Substitutions in a minibinder against a Mycobacteriales nitroreductase

The starting design was a 65-residue minibinder whose two helices sat against the N-terminal region of a nitroreductase from Mycobacteriales. All structures and effects described here come from comparing computer predictions, and none was measured.

Target sequence: MSNPLPPIARRLAQQRWVMRTAPVVIPVERAVRRWTDGRMGVLDVVGLPSIEVTVPGRKTGIPRTTSLLYVPRGENFLVLGSNWGSPKHPVWSANLRAADTATVRHKGAQFTVGVTELTGVDRKPAWDLAVEFWPGYEMEYELSGGRQFRMFELRRV

Starting binder: MTKEELRARKTALADAIFALFDKADANGGEMSPADQPETIKLLRQLVGTVWELMRDFGEKFENAQ

Folding the sequences together gives this model.
Amino acid sequence: MSNPLPPIARRLAQQRWVMRTAPVVIPVERAVRRWTDGRMGVLDVVGLPSIEVTVPGRKTGIPRTTSLLYVPRGENFLVLGSNWGSPKHPVWSANLRAADTATVRHKGAQFTVGVTELTGVDRKPAWDLAVEFWPGYEMEYELSGGRQFRMFELRRV
Amino acid sequence: MTKEELRARKTALADAIFALFDKADANGGEMSPADQPETIKLLRQLVGTVWELMRDFGEKFENAQ
């Protein structure tokens, strides 16, 4: 049985009103968390590929866990700090930038990944792959004022 | 509701949302301000319906990966 939510999410991500104000995500995320007693977020119910990434906070050292949409890149996970088109980088990206490794939970399994921030010439192939996977990244880029999203490749070790 | 009724509701809600996207496409690609709250309403209902199918009937959906 096909899930209609992923193609709808792709279309929503291409709407400026969605990216400008987060009017869809916050109420849906709250409802999903309520229905699942906090076990699942909107990405899980919608069926978009997601991972939970845990890294120490850059300033505090306290573990911080974030649910992130990922772009499959071979056996690796590509994550982008688009921050819903905000002009500011997401906090988790600063934490990841400071880390050599992180803990990932994916499909019930937990494992360690190496963290590589993609810079220089490595950025364009990853960006092209990400936009092909999730066209909403181009809208988020425009809304962010052309912010160069931090991109990380997470490789299972 | 029965599993069949939930599946029919899922399809009807998805069709209604895609019709709003088709309307947006016909008018320059951006959804009108009047259609935005309707889309949110339909989406919340659709997500709830998908969750009911997963929770109450063990429905597994293929992800678009």
């Amino acid at each position: 049985m096909s899930n209609p939510l992923p193609p709808i999410a792709r279309r929503l991500a291409q709407q400026r009103w969605v990216m400008r104000t987060a009017p869809v995500v916050i109420p849906v995320e709250r409802a999903v968390r309520r229905w699942t007693d906090g076990r699942m977020g909107v990405l899980d119910v919608v069926g978009l590929p997601s991972i939970e990434v845990t890294v120490p906070g850059r300033k505090t050292g306290i573990p911080r866990t974030t649910s992130l949409l990922y772009v499959p890149r071979g056996e690796n996970f590509l994550v982008l700090g688009s921050n819903w088109g905000s002009p500011k980088h997401p906090v988790w990206s600063a934490n990841l930038r400071a880390a050599d490794t992180a803990t990932v939970r994916h499909k019930g399994a937990q494992f360690t990944v190496g963290v590589t921030e993609l810079t220089g010439v490595d950025r364009k192939p990853a960006w092209d792959l990400a936009v092909e996977f999730w066209p909403g990244y181009e809208m988020e880029y425009e809304l962010s004022g052309g912010r160069q999203f931090r991109m990380f490749e997470l490789r299972r070790v | 509701m029965t599993k069949e009724e939930l599946r029919a509701r899922k399809t009807a809600l998805a069709d209604a949302i895609f019709a709003l996207f088709d309307k947006a496409d016909a008018n320059g690609g951006e959804m009108s301000p009047a259609d935005q709250p309707e889309t949110i309403k339909l989406l919340r209902q659709l997500v709830g319906t998908v969750w009911e199918l997963m929770r109450d009937f063990g429905e597994k959906f293929e992800n678009a990966q």

On the binder's first helix, A14, I17, F18 and F21 lay along target P4, P7, I8, R11 and L12, and D25 formed a salt bridge with target R11. The connecting loop met target Q15, R16 and W17. The second helix presented a mostly hydrophobic face, with L46, V47 and V50 gathered around target L5, and the binder's tail rested near the target's first few residues. Each variant was made from, and compared with, the best design so far, which I call the template.

V50F was predicted to render the binder less sticky toward the target. The valine, on the second helix, had rested against target L5, whereas the phenylalanine variant could not be placed reliably. An aromatic ring may simply have been too large for that space.

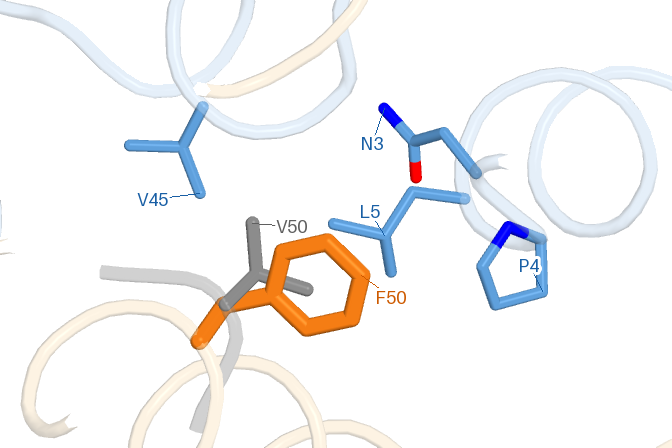
V50F is shown with the old side chain in gray, the new one in orange, and target N3, P4, L5 and V45 in blue. In every panel, a dashed line is a polar contact in that particular model; the text follows the consensus of the predictions, so the two can differ.

With F21L, the binder appeared to bind more tightly in the model, and this became the template. The phenylalanine had touched target I8, R11 and L12. Leucine kept only R11, but the neighboring binder residue D22 gained a salt bridge to that arginine. The smaller side chain perhaps let the charged pair approach while still covering the nonpolar stem of the arginine.

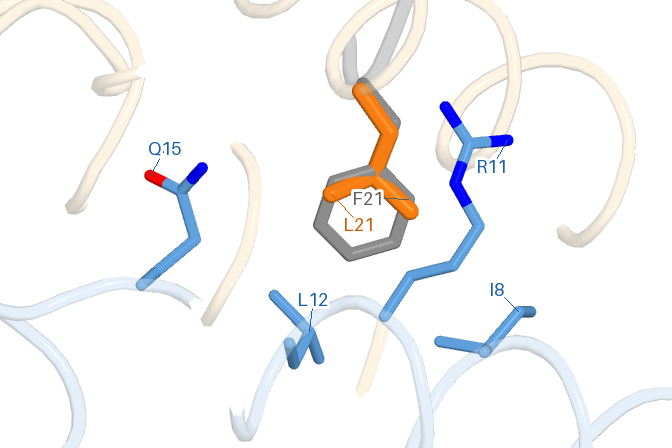
F21L is shown beside target I8, R11, L12 and Q15.

The computed effect of A14I with M31F was strongly unfavorable. Binder A14 had sat against target P4, while M31 in the loop touched target W17 and made a backbone hydrogen bond to target Q15. No dependable arrangement emerged for the variant. Both substitutions added bulk, and either could have spoiled the fit.

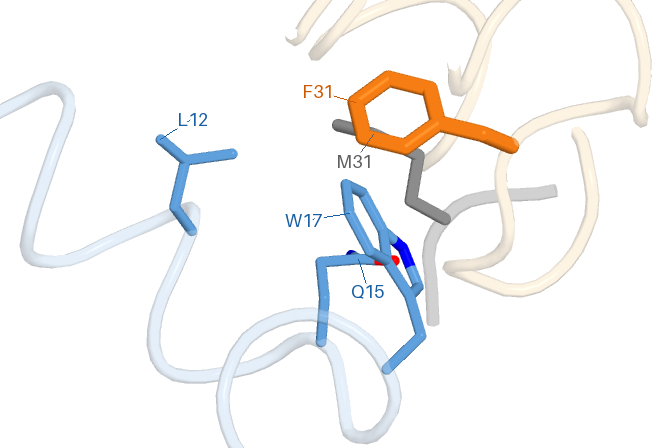
M31F is shown with target L12, Q15 and W17.

Consider L21V with I40Q. Relative to the template, predicted affinity hardly moved, and the pair was not kept. Binder position 21 still touched target R11, and position 40 still touched target W17. Elsewhere the binder gained contacts with target L12 and V45 and gave up some with target Q15 and W35, which may have balanced out.

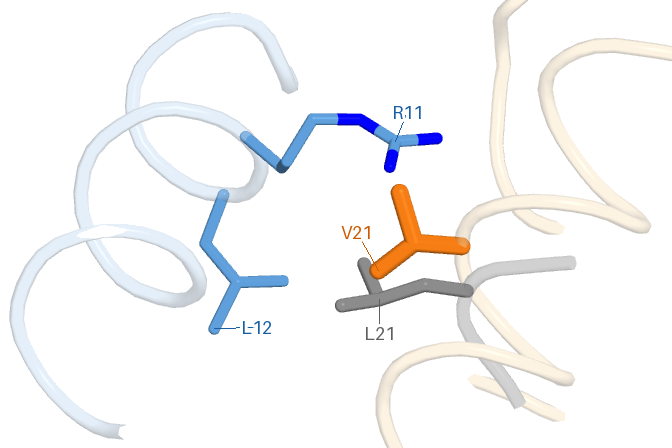
L21V is shown next to target R11 and L12.

V47I left the modelled binder about as sticky as before, so the template kept its valine. Both side chains reached from the second helix to target L5 and W35, suggesting that an extra carbon fitted there without adding anything useful.

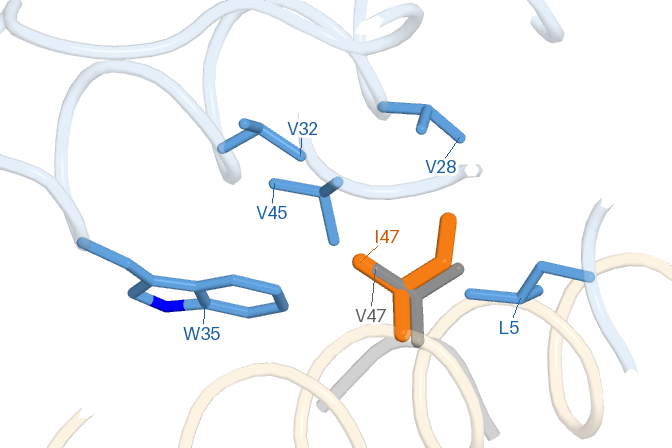
V47I is shown among target L5, V28, V32, W35 and V45.

With F18S and L21D, the binder was predicted to bind far less tightly. In the template, F18 covered target P7 and I8, and L21 lay against target R11, but the variant had no trustworthy placement. Although aspartate can pair with arginine, making two hydrophobic positions polar at once probably stripped too much packing surface from the first helix.

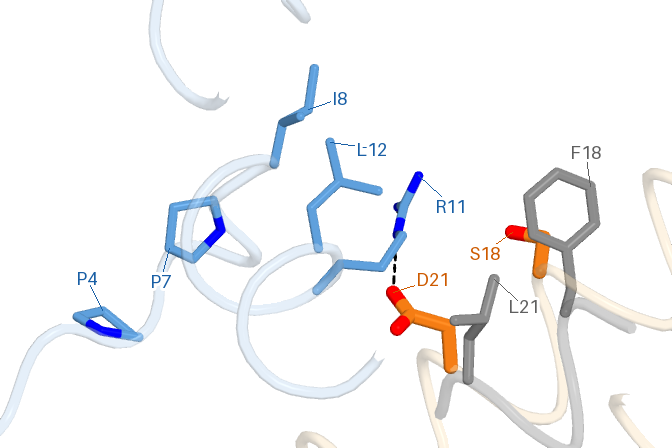
L21D and F18S are shown with target P4, P7, I8, R11 and L12.

The predicted effect of M54H was strongly favorable, and it joined F21L in the template. Methionine and histidine alike only grazed target M40 from the second helix, so the direct contact did not explain the gain. The differences lay elsewhere. Binder F61 left target M1 and S2, made a backbone hydrogen bond to target N3, and settled against target M40 and D44, while binder R7 also let go of target M1. Histidine may have favored a better seating of the tail.

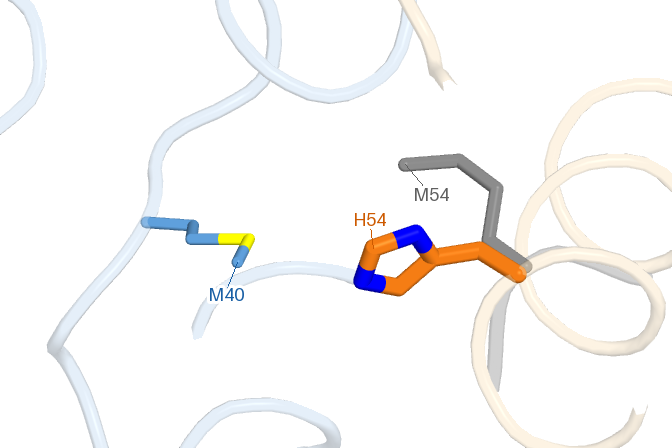
M54H is shown near target M40.

Next came A24N with R44L, which raised the predicted affinity, and both were carried forward. On the first helix, A24 had brushed target Q15, while the asparagine had no consistent partner. On the second, R44 had skimmed target P27 and V28, and the leucine skimmed only V28. Such marginal contacts did not account for the improvement, and neither substitution can be credited alone.

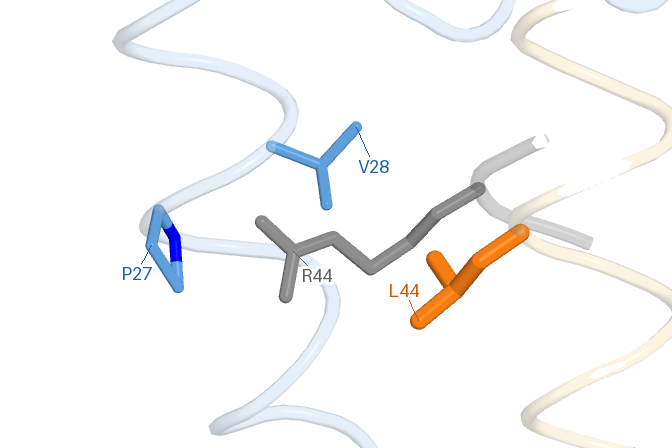
R44L is shown beside target P27 and V28.

A14L made the binder much less sticky in the prediction. Leucine still touched target P4, as alanine had, but binder F18 lost target P7, binder L46 lost target P4, and binder V47 lost target L5. Losses on both helices suggest that the larger residue acted as a wedge, holding the target away from the surrounding side chains.

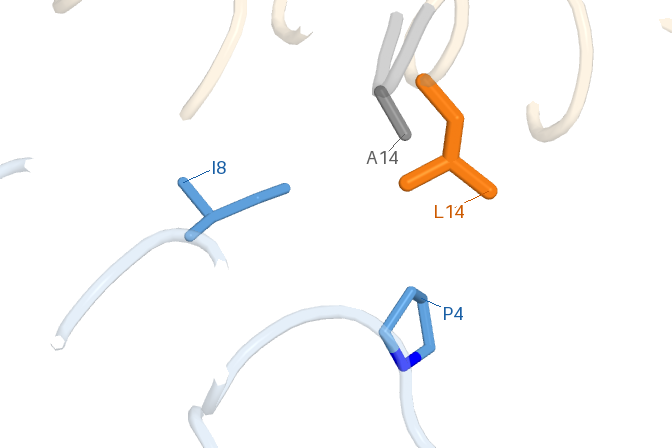
A14L is shown with target P4 and I8.

With V50I, modelled binding was far weaker. Valine in this template touched target N3 and L5, whereas isoleucine touched target P4 and L5, and binder L21 and L43 both lost target L12. The same added carbon that had been tolerated at binder position 47 seemed here to shift the packing well beyond its own site.

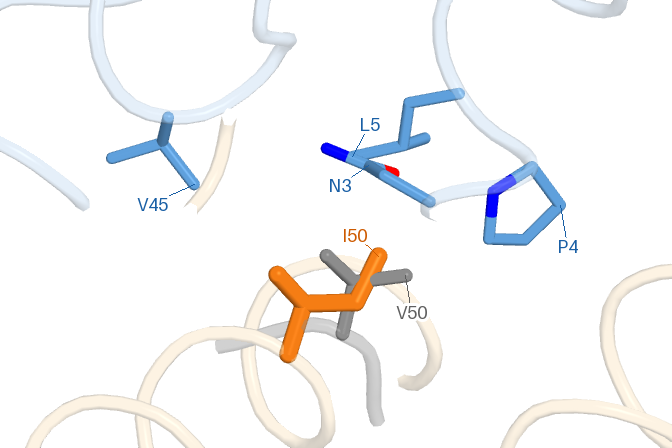
V50I is shown among target N3, P4, L5 and V45.

G29Q together with H54M had a strongly unfavorable computed effect. The loop glycine's backbone hydrogen bond to target Q15 disappeared, and glutamine found no lasting contact. Binder position 54 still only grazed target M40, but binder F61 returned to target M1 and S2 and touched target N3 without its hydrogen bond. Binder L21 and L43 also lost target L12. The tail's reversal fitted the earlier M54H result, though losing a flexible glycine may have contributed too.

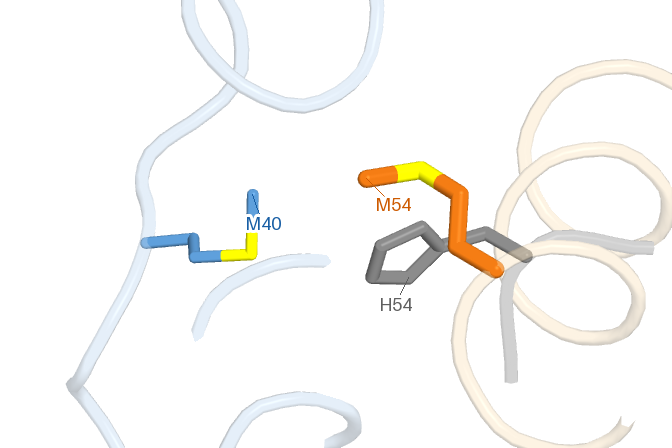
H54M is shown next to target M40.

Take V47D, which lowered predicted affinity far below that of the template. Valine had been in contact with target L5, and the aspartate variant yielded no reliable complex. The likely cost was burying a charge against a leucine, which offers nothing to replace the water around a carboxylate.

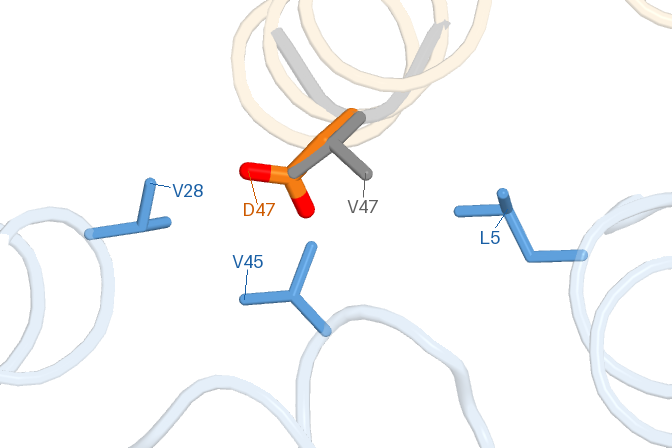
V47D is overlaid on the template's pose, with target L5, V28 and V45.

D25W and E62W together rendered the modelled binder much less sticky. Binder D25 had formed a salt bridge with target R11, and E62 in the tail had formed one with target K107. The tryptophan at 25 made no stable contact, while the one at 62 lay on target M40 and D44, and binder N63 lost its hold on target N3. The new aromatic packing apparently could not repay the lost polar interactions, though the two substitutions' shares were not separable.

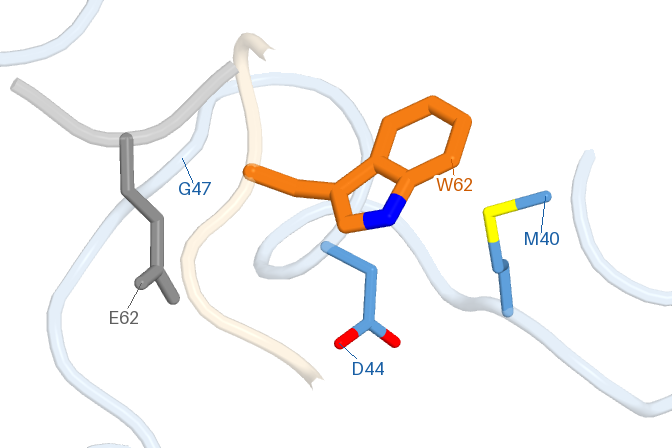
E62W is shown with target M40, D44 and G47, with the template overlaid on the variant's pose.

With N63S, the binder was expected to bind less tightly. The asparagine had rested on target N3 and hydrogen-bonded to its backbone, whereas serine, perhaps too short to reach, held no regular contact. Binder L21 also lost target L12. New contacts from the second helix to target P23, V24 and P27 evidently did not compensate.

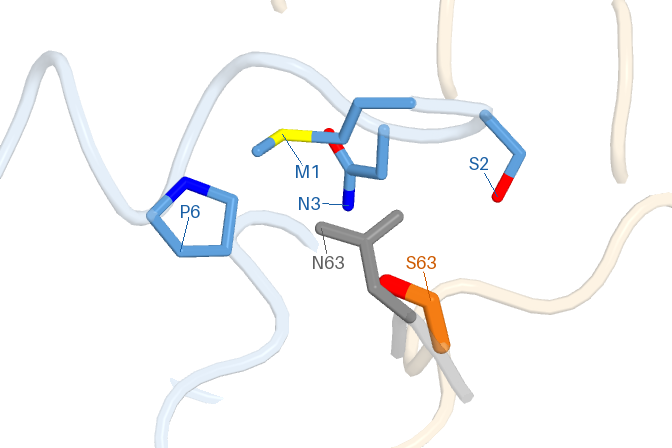
N63S is shown with target M1, S2, N3 and P6.

The predicted effect of I17V with L21V was essentially null, and the template stayed as it was. Binder position 17 still met target I8, and position 21 still met target R11 and L12. These two sites on the first helix seemed to tolerate somewhat smaller aliphatic residues.

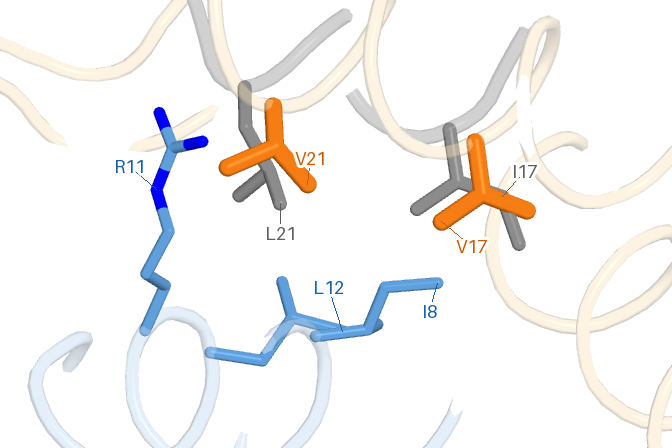
L21V and I17V are shown beside target I8, R11 and L12.

Consider I40Y, which lowered the computed affinity. Isoleucine had reached from the second helix to target W17, but tyrosine lay against target V24 instead. Binder E30 gained a hydrogen bond to the backbone of target W17, while binder L21 lost target L12. The ring probably did not fit where isoleucine, and earlier glutamine, had met the tryptophan.

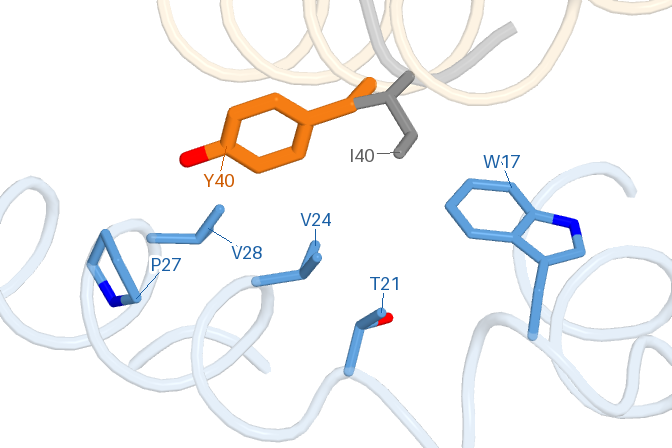
I40Y is shown among target W17, T21, V24, P27 and V28.

V50L was predicted to leave the binder far less sticky. Leucine kept the contact with target L5 but lacked the one valine made with target N3. Taken with the phenylalanine and isoleucine results, this suggested a tight site where hydrophobicity was not enough and the size had to match.

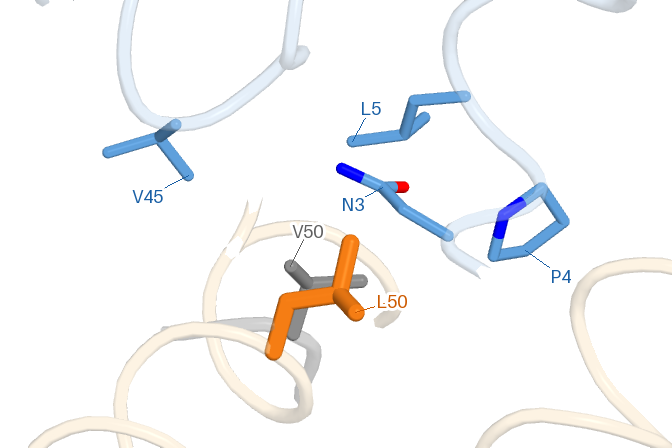
V50L is shown with target N3, P4, L5 and V45.

With F18Y and E30N, the binder appeared to bind about as tightly in the model, and neither was adopted. Tyrosine kept target I8 but lost target P7. In the loop, asparagine gave up the glutamate's contacts with target Q15 and R16, including a hydrogen bond to the R16 backbone. The contacts did not explain why these losses cost so little.

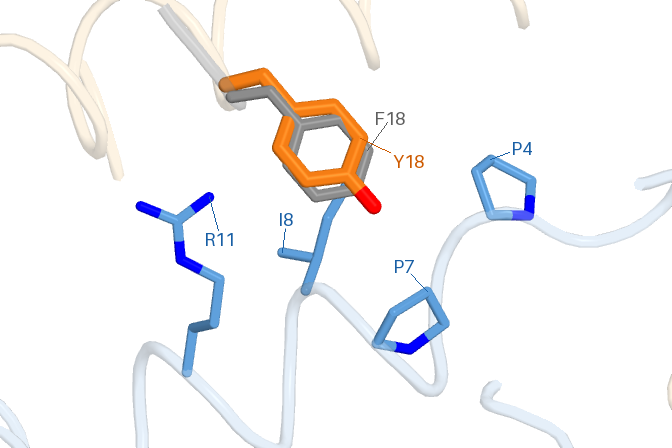
F18Y is shown beside target P4, P7, I8 and R11.

L21K with D22N had a strongly unfavorable effect on predicted binding. Binder L21 had touched target R11 and L12, and binder D22 had paired with that arginine, but the variant's position on the target was uncertain. Adding a positive charge while removing a negative one plausibly made this patch repel target R11.

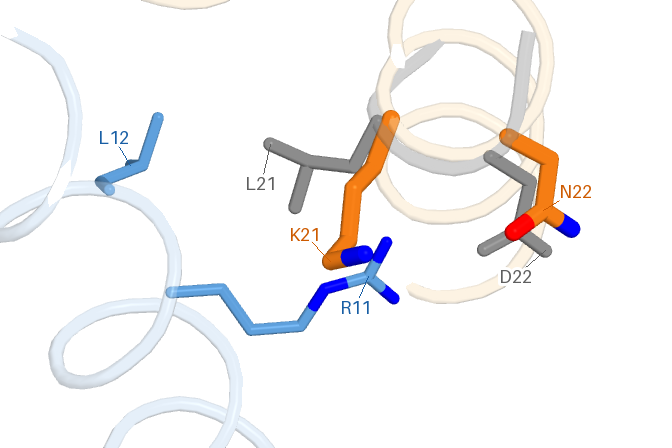
L21K and D22N are overlaid on the template's pose, with target R11 and L12.

The best design overall carried F21L, A24N, R44L and M54H. It ranked far above the starting design, and its interface was predicted with confidence.

Final binder: MTKEELRARKTALADAIFALLDKNDANGGEMSPADQPETIKLLLQLVGTVWELHRDFGEKFENAQ

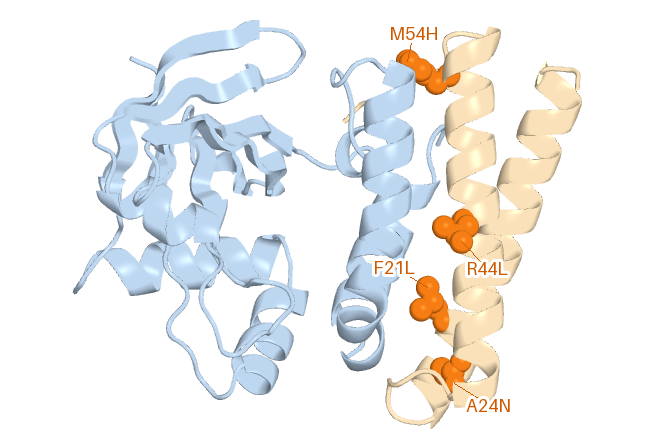
The whole final complex is shown with the target in pale blue, the binder in pale orange, and the side chains that differ from the start as orange spheres.

Against this target, the predictions favored a closely fitted hydrophobic surface around target P4, L5, P7, I8 and L12, supplied by binder A14, I17, F18, L21, L43, L46, V47 and V50. Size mattered most at binder positions 14 and 50, where alanine and valine beat every larger replacement tried. Position 47 accepted valine or isoleucine but not aspartate. At position 21, leucine did better than phenylalanine, and valine was tolerated in both pairings tested.

Around that core, the predictions favored acidic binder residues at 22 and 25 facing target R11, and at 62 facing target K107, although these were only changed alongside other positions. The same caveat applies to binder G29 and M31, whose backbones held target Q15. Histidine was preferred at binder position 54, seemingly for its influence on the tail, where F61 and N63 hydrogen-bonded to target N3. The things to avoid, by these predictions, were extra bulk near target P4 and L5, tyrosine at binder position 40, charges in the hydrophobic core, and substitutions that gave up the salt bridges or the tail's hydrogen bonds.